# Mutating a minibinder against ParE

The starting design is an 85-residue minibinder whose fourth helix lies across strands and loops of ParE, a plasmid stabilization protein from Rhizobiaceae.

Target: MKVVVSPSARAYVAREAGYLRERNRAAGERLLHDFKQFLTALAQFPMMGQDATELPLSGIRRFVLGDYLIHYEVGAAAIVILTIRHGRERPPELPLDDVSDYEFP

Starting design: MENLEPLTPEQERQVREIVEQTKNLSRKQALKHTADFLKEEHEKGIKVGRNFVKKVVDAFGDRFSPREKKIGYLYLVGVLPYLNQ

Here is the predicted structure of the unmutated complex.
């Protein structure tokens, strides 16, 4: 199944990998590798994350990738990565920089 | 704890007020305004939870697509744990 990553989520991963490389180069490369492997697995197993039943939203699934929390939805045509954030250490970044980025990936 | 806490009449007014105050702002700025409101309420010791956030995002109506509402909700709920600082 096709996986689409929102532009802000893609940018977040790139910035986070850069941040990690400044502290520990291997950690930055690991994040990029793990994220790519996650997308590949998700394309094969769209339901591999957990149903986010704690949210008052239908159809949202959650996956923990290392220290990161990923929310995604499984649509009719594609899986969409909605948001990625650090699960413990930083608040999420303000989304929706450019509206067109989120309308139809 | 996720639950179905009903909004108080005051909170229902606040939802409408936030929508009115943000109607001429960008979607990004509407979310920022809402996050600032949540911070102000927590500074007063007033508990504001996920149901309030959901009601605000829903009340933005058609200016947010269904996907943008999900993204906005996830952002605002993600901010809540950090308001106690």
């Amino acid at each position: 199944m096709k996986v689409v990553v929102s532009p802000s989520a893609r940018a977040y991963v790139a910035r986070e990998a850069g941040y990690l490389r400044e502290r520990n180069r291997a950690a930055g490369e690991r994040l990029l590798h793990d994220f790519k492997q996650f997308l590949t697995a998700l394309a094969q197993f769209p339901m591999m994350g957990q149903d986010a039943t704690e949210l008052p939203l239908s159809g949202i699934r959650r996956f923990v990738l290392g220290d990161y929390l990923i929310h995604y939805e499984v649509g009719a045509a594609a899986i969409v990565i909605l948001t990625i954030r650090h699960g413990r250490e930083r608040p999420p970044e303000l989304p929706l920089d450019d509206v067109s980025d989120y309308e139809f990936p | 704890m996720e639950n179905l806490e009903p909004l108080t009449p005051e909170q229902e007014r606040q939802v409408r007020e936030i929508v009115e105050q943000t109607k001429n702002l960008s979607r990004k700025q509407a979310l920022k305004h809402t996050a600032d409101f949540l911070k102000e309420e927590h500074e007063k010791g007033i508990k504001v939870g996920r149901n309030f956030v959901k009601k605000v995002v829903d009340a933005f109506g058609d200016r947010f697509s269904p996907r943008e509402k999900k993204i906005g909700y996830l952002y605002l709920v993600g901010v809540l744990p950090y308001l106690n600082q």

Binder helix 2 meets the target's L94–V99 stretch, while helix 3 and the N-terminus meet the target loop around E54 and P56. All structures and outcomes are computed predictions, with no experimental confirmation. Each design mutates the running best, and only improvements are carried forward.

## E2N + L74M

Problem: What follows from E2N + L74M, in the N-terminal loop and helix 4?

Solution: Predicted binding is reduced. E2 lay against target E54, and L74 against target H71, L82 and T83. The mutant cannot be placed reliably, leaving the cause open.

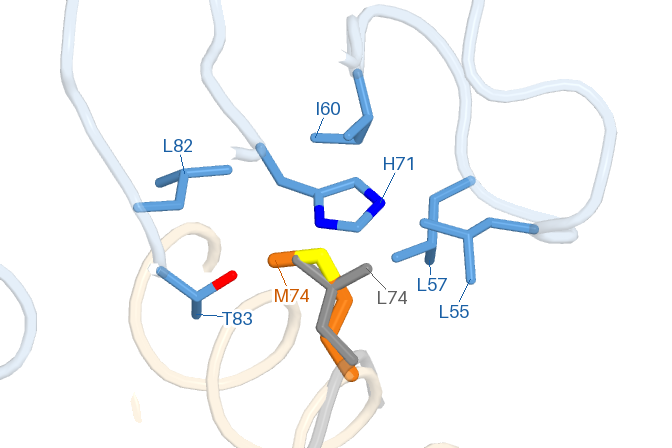
L74M (old side chain gray, new orange) is shown with target residues in blue, including H71, L82 and T83. Throughout, dashed lines are the polar contacts of just the one model drawn; the text goes by what most predictions agree on, which may be fewer bonds.

## L31F

Problem: How does L31F in helix 2 fare?

Solution: Predicted binding is essentially unchanged. Leucine rested on target P95 and L96, whereas phenylalanine only grazes target L94, suggesting this packing is dispensable.

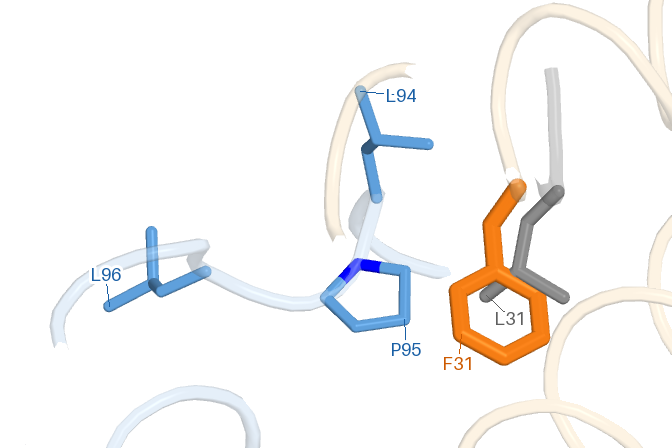
L31F appears beside target L94, P95 and L96.

## L74Y

Problem: What does L74Y do in helix 4?

Solution: The modelled interface deteriorates sharply. Leucine sat on target H71, L82 and T83, and with tyrosine no dependable arrangement emerges. The ring is probably too bulky for this site.

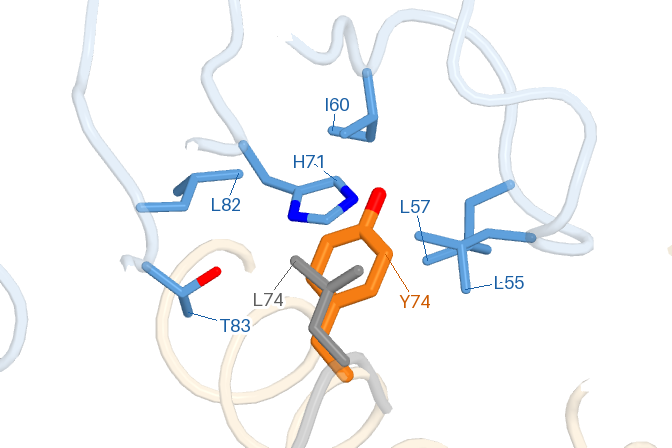
L74Y is shown with target H71, L82 and T83.

## E2A

Problem: What is the effect of E2A in the N-terminal loop?

Solution: Predicted binding is improved, making this the running best. Alanine keeps the contact with target E54, and binder M1 gains one with target P56. Removing a negative charge beside a glutamate plausibly relieves repulsion.

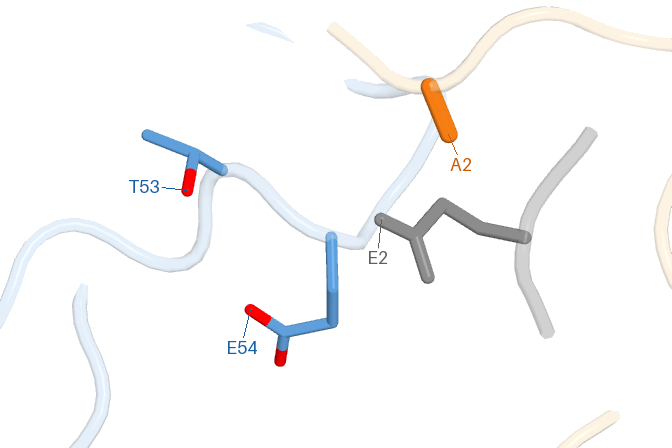
E2A is shown near target T53 and E54, with the old binder overlaid on the new pose.

## Y73S + V79L

Problem: How does helix 4 respond to Y73S + V79L?

Solution: The design is predicted to bind more weakly. Serine keeps tyrosine's contact with target L57 but loses target P56, as does binder L4. Residue 79 still meets target P92. Thinner nonpolar cover of the loop may be responsible, though neither mutation is isolated.

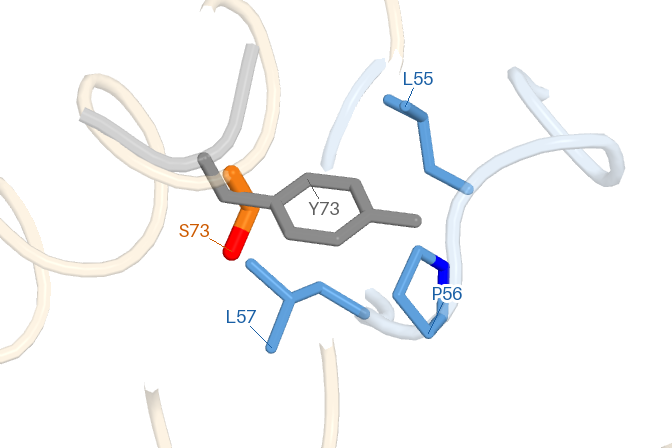
Y73S appears with target L55, P56 and L57.

## K28S + R50Q

Problem: What comes of K28S + R50Q, in helices 2 and 3?

Solution: The modelled interface improves, and both mutations join the running best. Where lysine leaned on target L94 and L96, S28 hydrogen-bonds to the target P95 backbone, and binder residues 26–28 all bond to target D97. Q50 loses arginine's bond to the target E54 backbone. The new network may outweigh that loss, but the credit is shared.

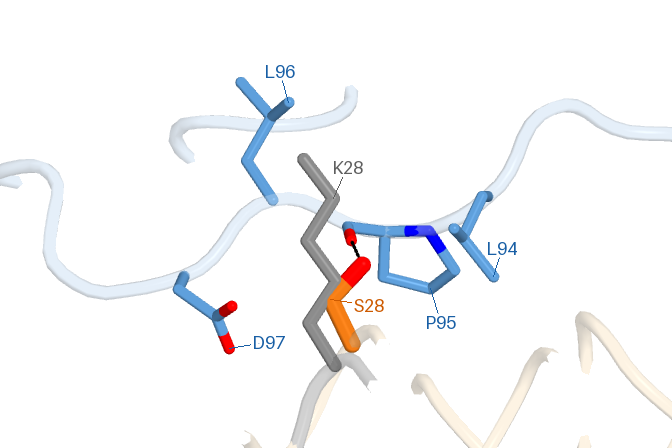
K28S is shown alongside target L94 through D97.

## I71Y

Problem: How does I71Y in helix 4 compare?

Solution: Predicted binding is greatly reduced. Isoleucine fitted against target L82, T83 and P95. Tyrosine keeps only T83 of these, reaching target S8, E93, L96 and Y102 instead. Helix 2 loses contacts with target L94 and P95, suggesting the ring displaces that loop.

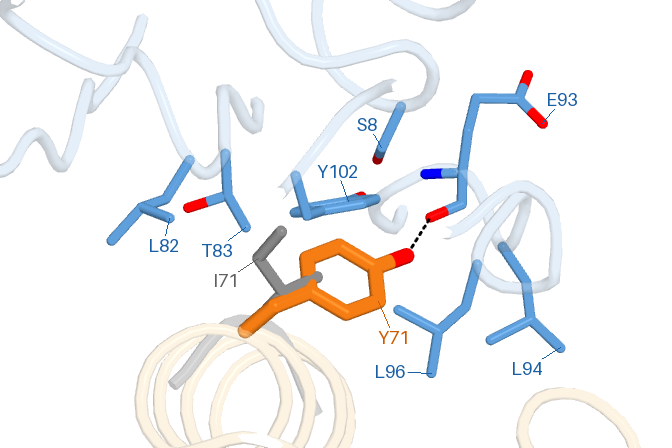
I71Y appears among target S8, L82, T83, E93, L96 and Y102.

## G78K

Problem: What happens with G78K in helix 4?

Solution: The design is predicted to bind far more weakly. Glycine scarcely reached target R85 and P92, while lysine presses a positive charge against that arginine. Repulsion and crowding are likely, and binder I71 also loses target T83 and P95.

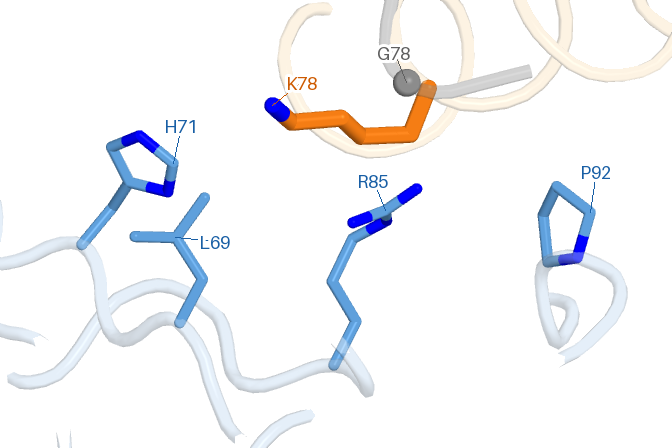
G78K is shown near target R85 and P92.

## M1P + Y73I

Problem: What results from M1P + Y73I, at the N-terminus and in helix 4?

Solution: Predicted binding is improved, and the pair enters the running best. Isoleucine retains tyrosine's contacts with target P56 and L57, while proline only skims the loop where methionine rested. Binder Q50 gains a bond to the target E54 backbone. The loop may seat better, but neither mutation can be singled out.

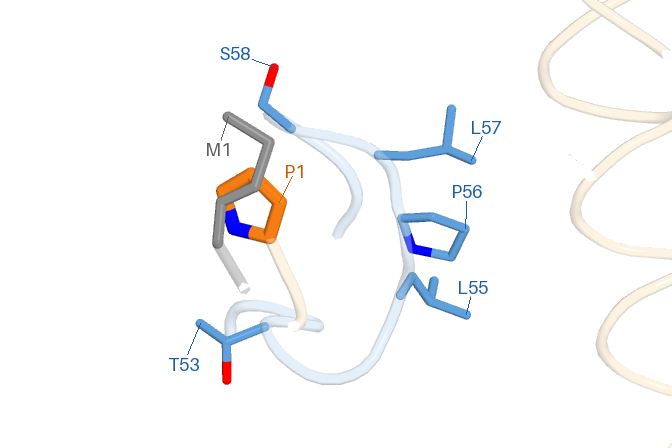
M1P appears beside target T53 and L55 through S58.

## K70N + Y75R

Problem: Where does K70N + Y75R in helix 4 lead?

Solution: The modelled interface deteriorates. Asparagine loses lysine's salt bridge to target E73, arginine gives up tyrosine's packing along target P92–P95, and helix 2 sheds hydrogen bonds. Either mutation could be responsible.

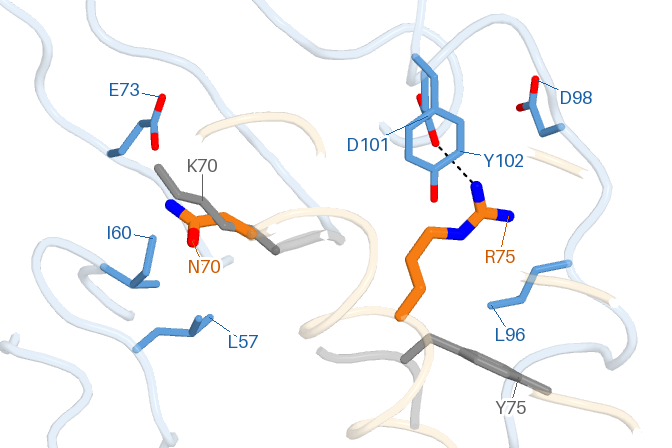
K70N + Y75R is shown with target L57, I60, E73 and Y102.

## L4M

Problem: How does L4M affect the N-terminal loop?

Solution: Predicted binding stays about level. Leucine's contact with target P56 fades with methionine, so it seems peripheral.

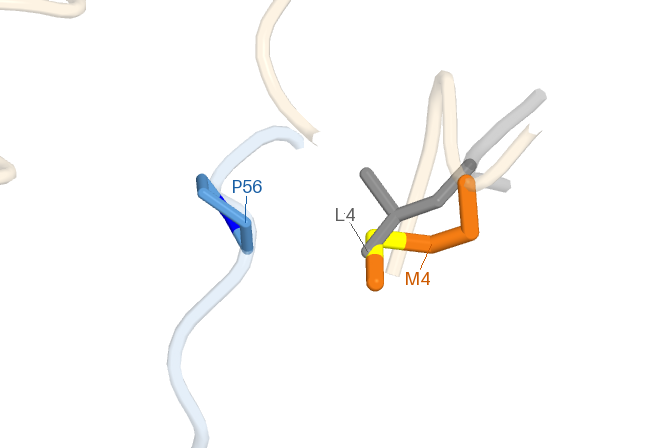
L4M appears next to target P56.

## I73M + Y82M

Problem: What does I73M + Y82M do in helix 4?

Solution: Predicted binding is reduced. M73 still covers target P56 and L57. M82, however, makes no lasting contact, whereas tyrosine hydrogen-bonded to target R85, R88 and R90 and lay against R90 and P91. That loss is a plausible cause, although binder K70 also loses packing.

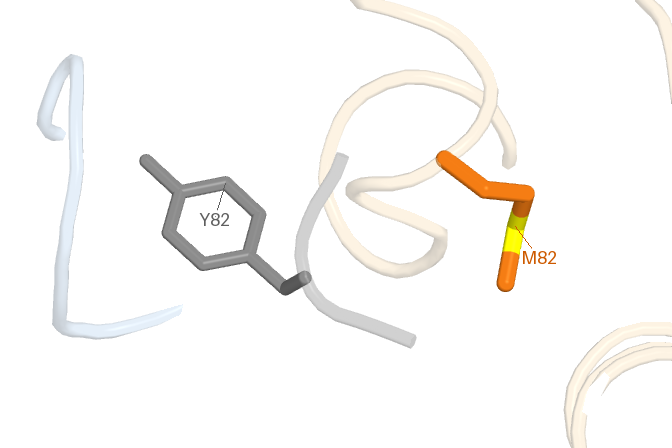
Y82M is shown with the old binder overlaid on the new pose and no target residue close enough to draw.

## P81E

Problem: How does P81E in helix 4 fare?

Solution: The design is predicted to bind more tightly and becomes the running best. Proline had no consistent partner, while glutamate forms a salt bridge with target R85. Binder Q85 gains a bond to the target R88 backbone, though binder Y82 loses its hydrogen bonds. Charge pairing probably helps, and removing proline may steady the helix.

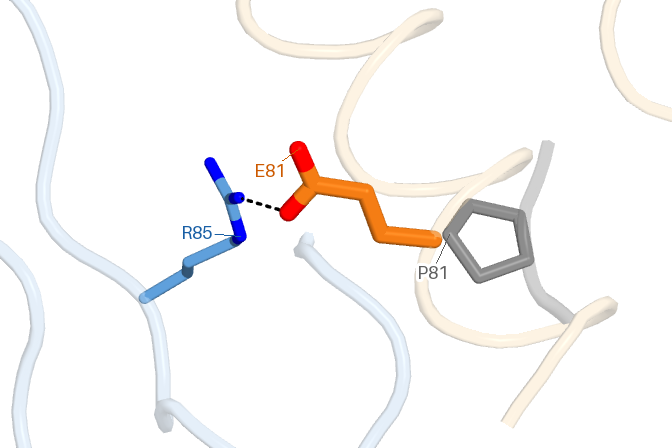
P81E appears with target R85.

## K70Y

Problem: What follows from K70Y in helix 4?

Solution: The modelled interface deteriorates. Tyrosine keeps target L57 and adds target I60 and hydrogen bonds to target S58, but these apparently cannot replace lysine's salt bridge to target E73.

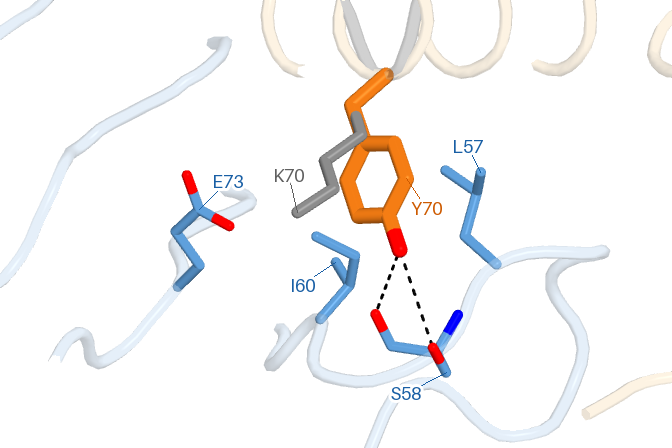
K70Y is shown among target L57, S58, I60 and E73.

## L74S

Problem: What is the effect of L74S in helix 4?

Solution: Predicted binding is roughly unchanged. Serine trades leucine's broad nonpolar packing for hydrogen bonds to target H71 and T83. This partly polar site seems to accept either.

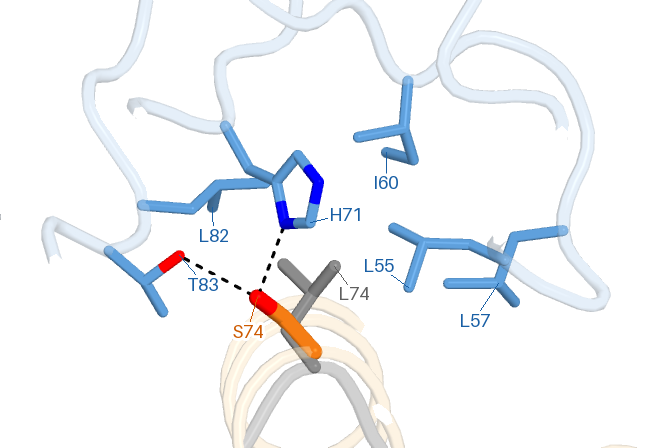
L74S appears near target H71, L82 and T83.

## Q50R + V79A

Problem: How does Q50R + V79A, in helices 3 and 4, compare?

Solution: The modelled interface holds about steady. Arginine stays on target P56 but drops glutamine's bond to target E54, and alanine loosens valine's contact with target P92. Binder V77 gains target L55, perhaps compensating.

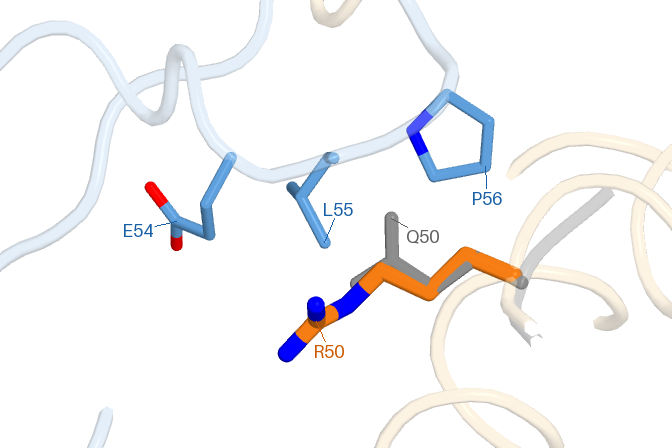
Q50R is shown beside target E54, L55 and P56.

## L31M

Problem: What happens with L31M in helix 2?

Solution: Predicted binding hardly moves. Methionine gives up leucine's contact with target P95 and just brushes target L94, again suggesting a tolerant position.

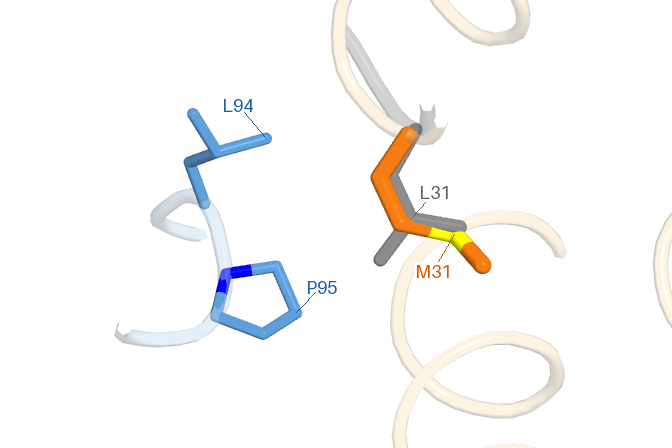
L31M appears with target L94 and P95.

## Q85N

Problem: What does Q85N do at the binder's C-terminus?

Solution: Predicted binding is practically unchanged. The shorter amide preserves both the packing and the hydrogen bond with target R88.

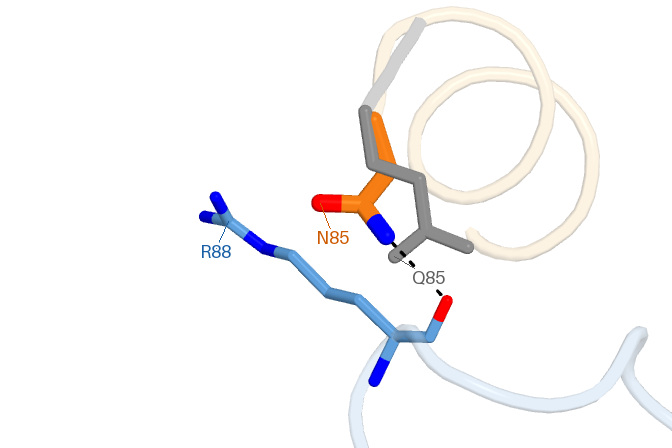
Q85N is shown next to target R88.

## P1M + Y75F

Problem: What comes of P1M + Y75F, at the N-terminus and in helix 4?

Solution: The design is predicted to bind about equally well. Phenylalanine keeps tyrosine's contacts along target P92–P95, suggesting the hydroxyl is dispensable. Methionine exchanges proline's contact with target S58 for target T53, P56 and L57. Elsewhere, bonds to target D97 give way to packing against target L96.

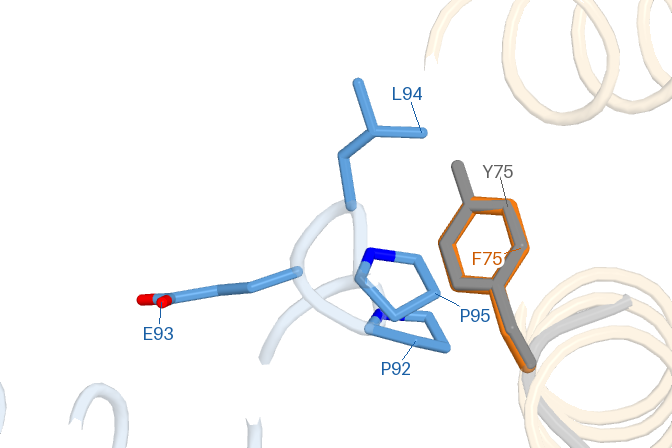
Y75F appears alongside target P92 through P95.

## The overall best design

The best design carries M1P + A2's parent mutation E2A + K28S + R50Q + Y73I + P81E. Its interface is confidently modelled, and it is predicted to bind far more tightly than the start.

Final design: PANLEPLTPEQERQVREIVEQTKNLSRSQALKHTADFLKEEHEKGIKVGQNFVKKVVDAFGDRFSPREKKIGILYLVGVLEYLNQ

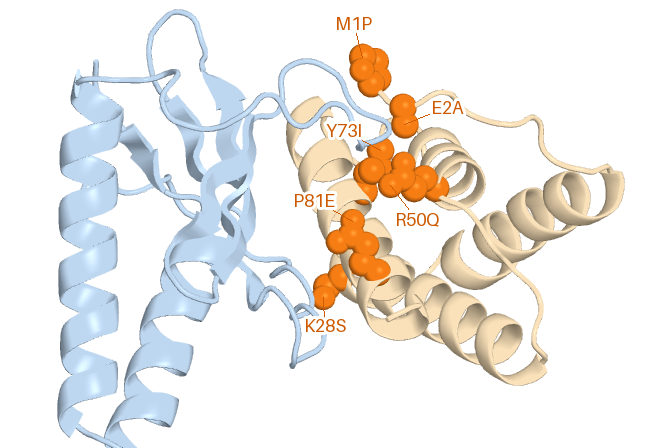
The final complex shows the target in pale blue, the binder in pale orange and the mutated side chains as orange spheres.

## What ParE wants from a binder

The predictions favor a helix 4 that complements the target's charges, with R67 and K70 facing target E73, and E81 facing target R85. They also favor isoleucine at binder position 71, a sizeable nonpolar group at 73, and probably aromatic rings at 75 and 82 along the target's R90–P95 loop. Position 74 accepts leucine or serine.

Around that helix, they favor alanine over glutamate at binder position 2, and S28 together with Q50, while positions 4, 31 and 85 tolerate the substitutions tried. They argue against tyrosine at binder position 71 or 74, lysine at 78, and giving up the positive charge at 70.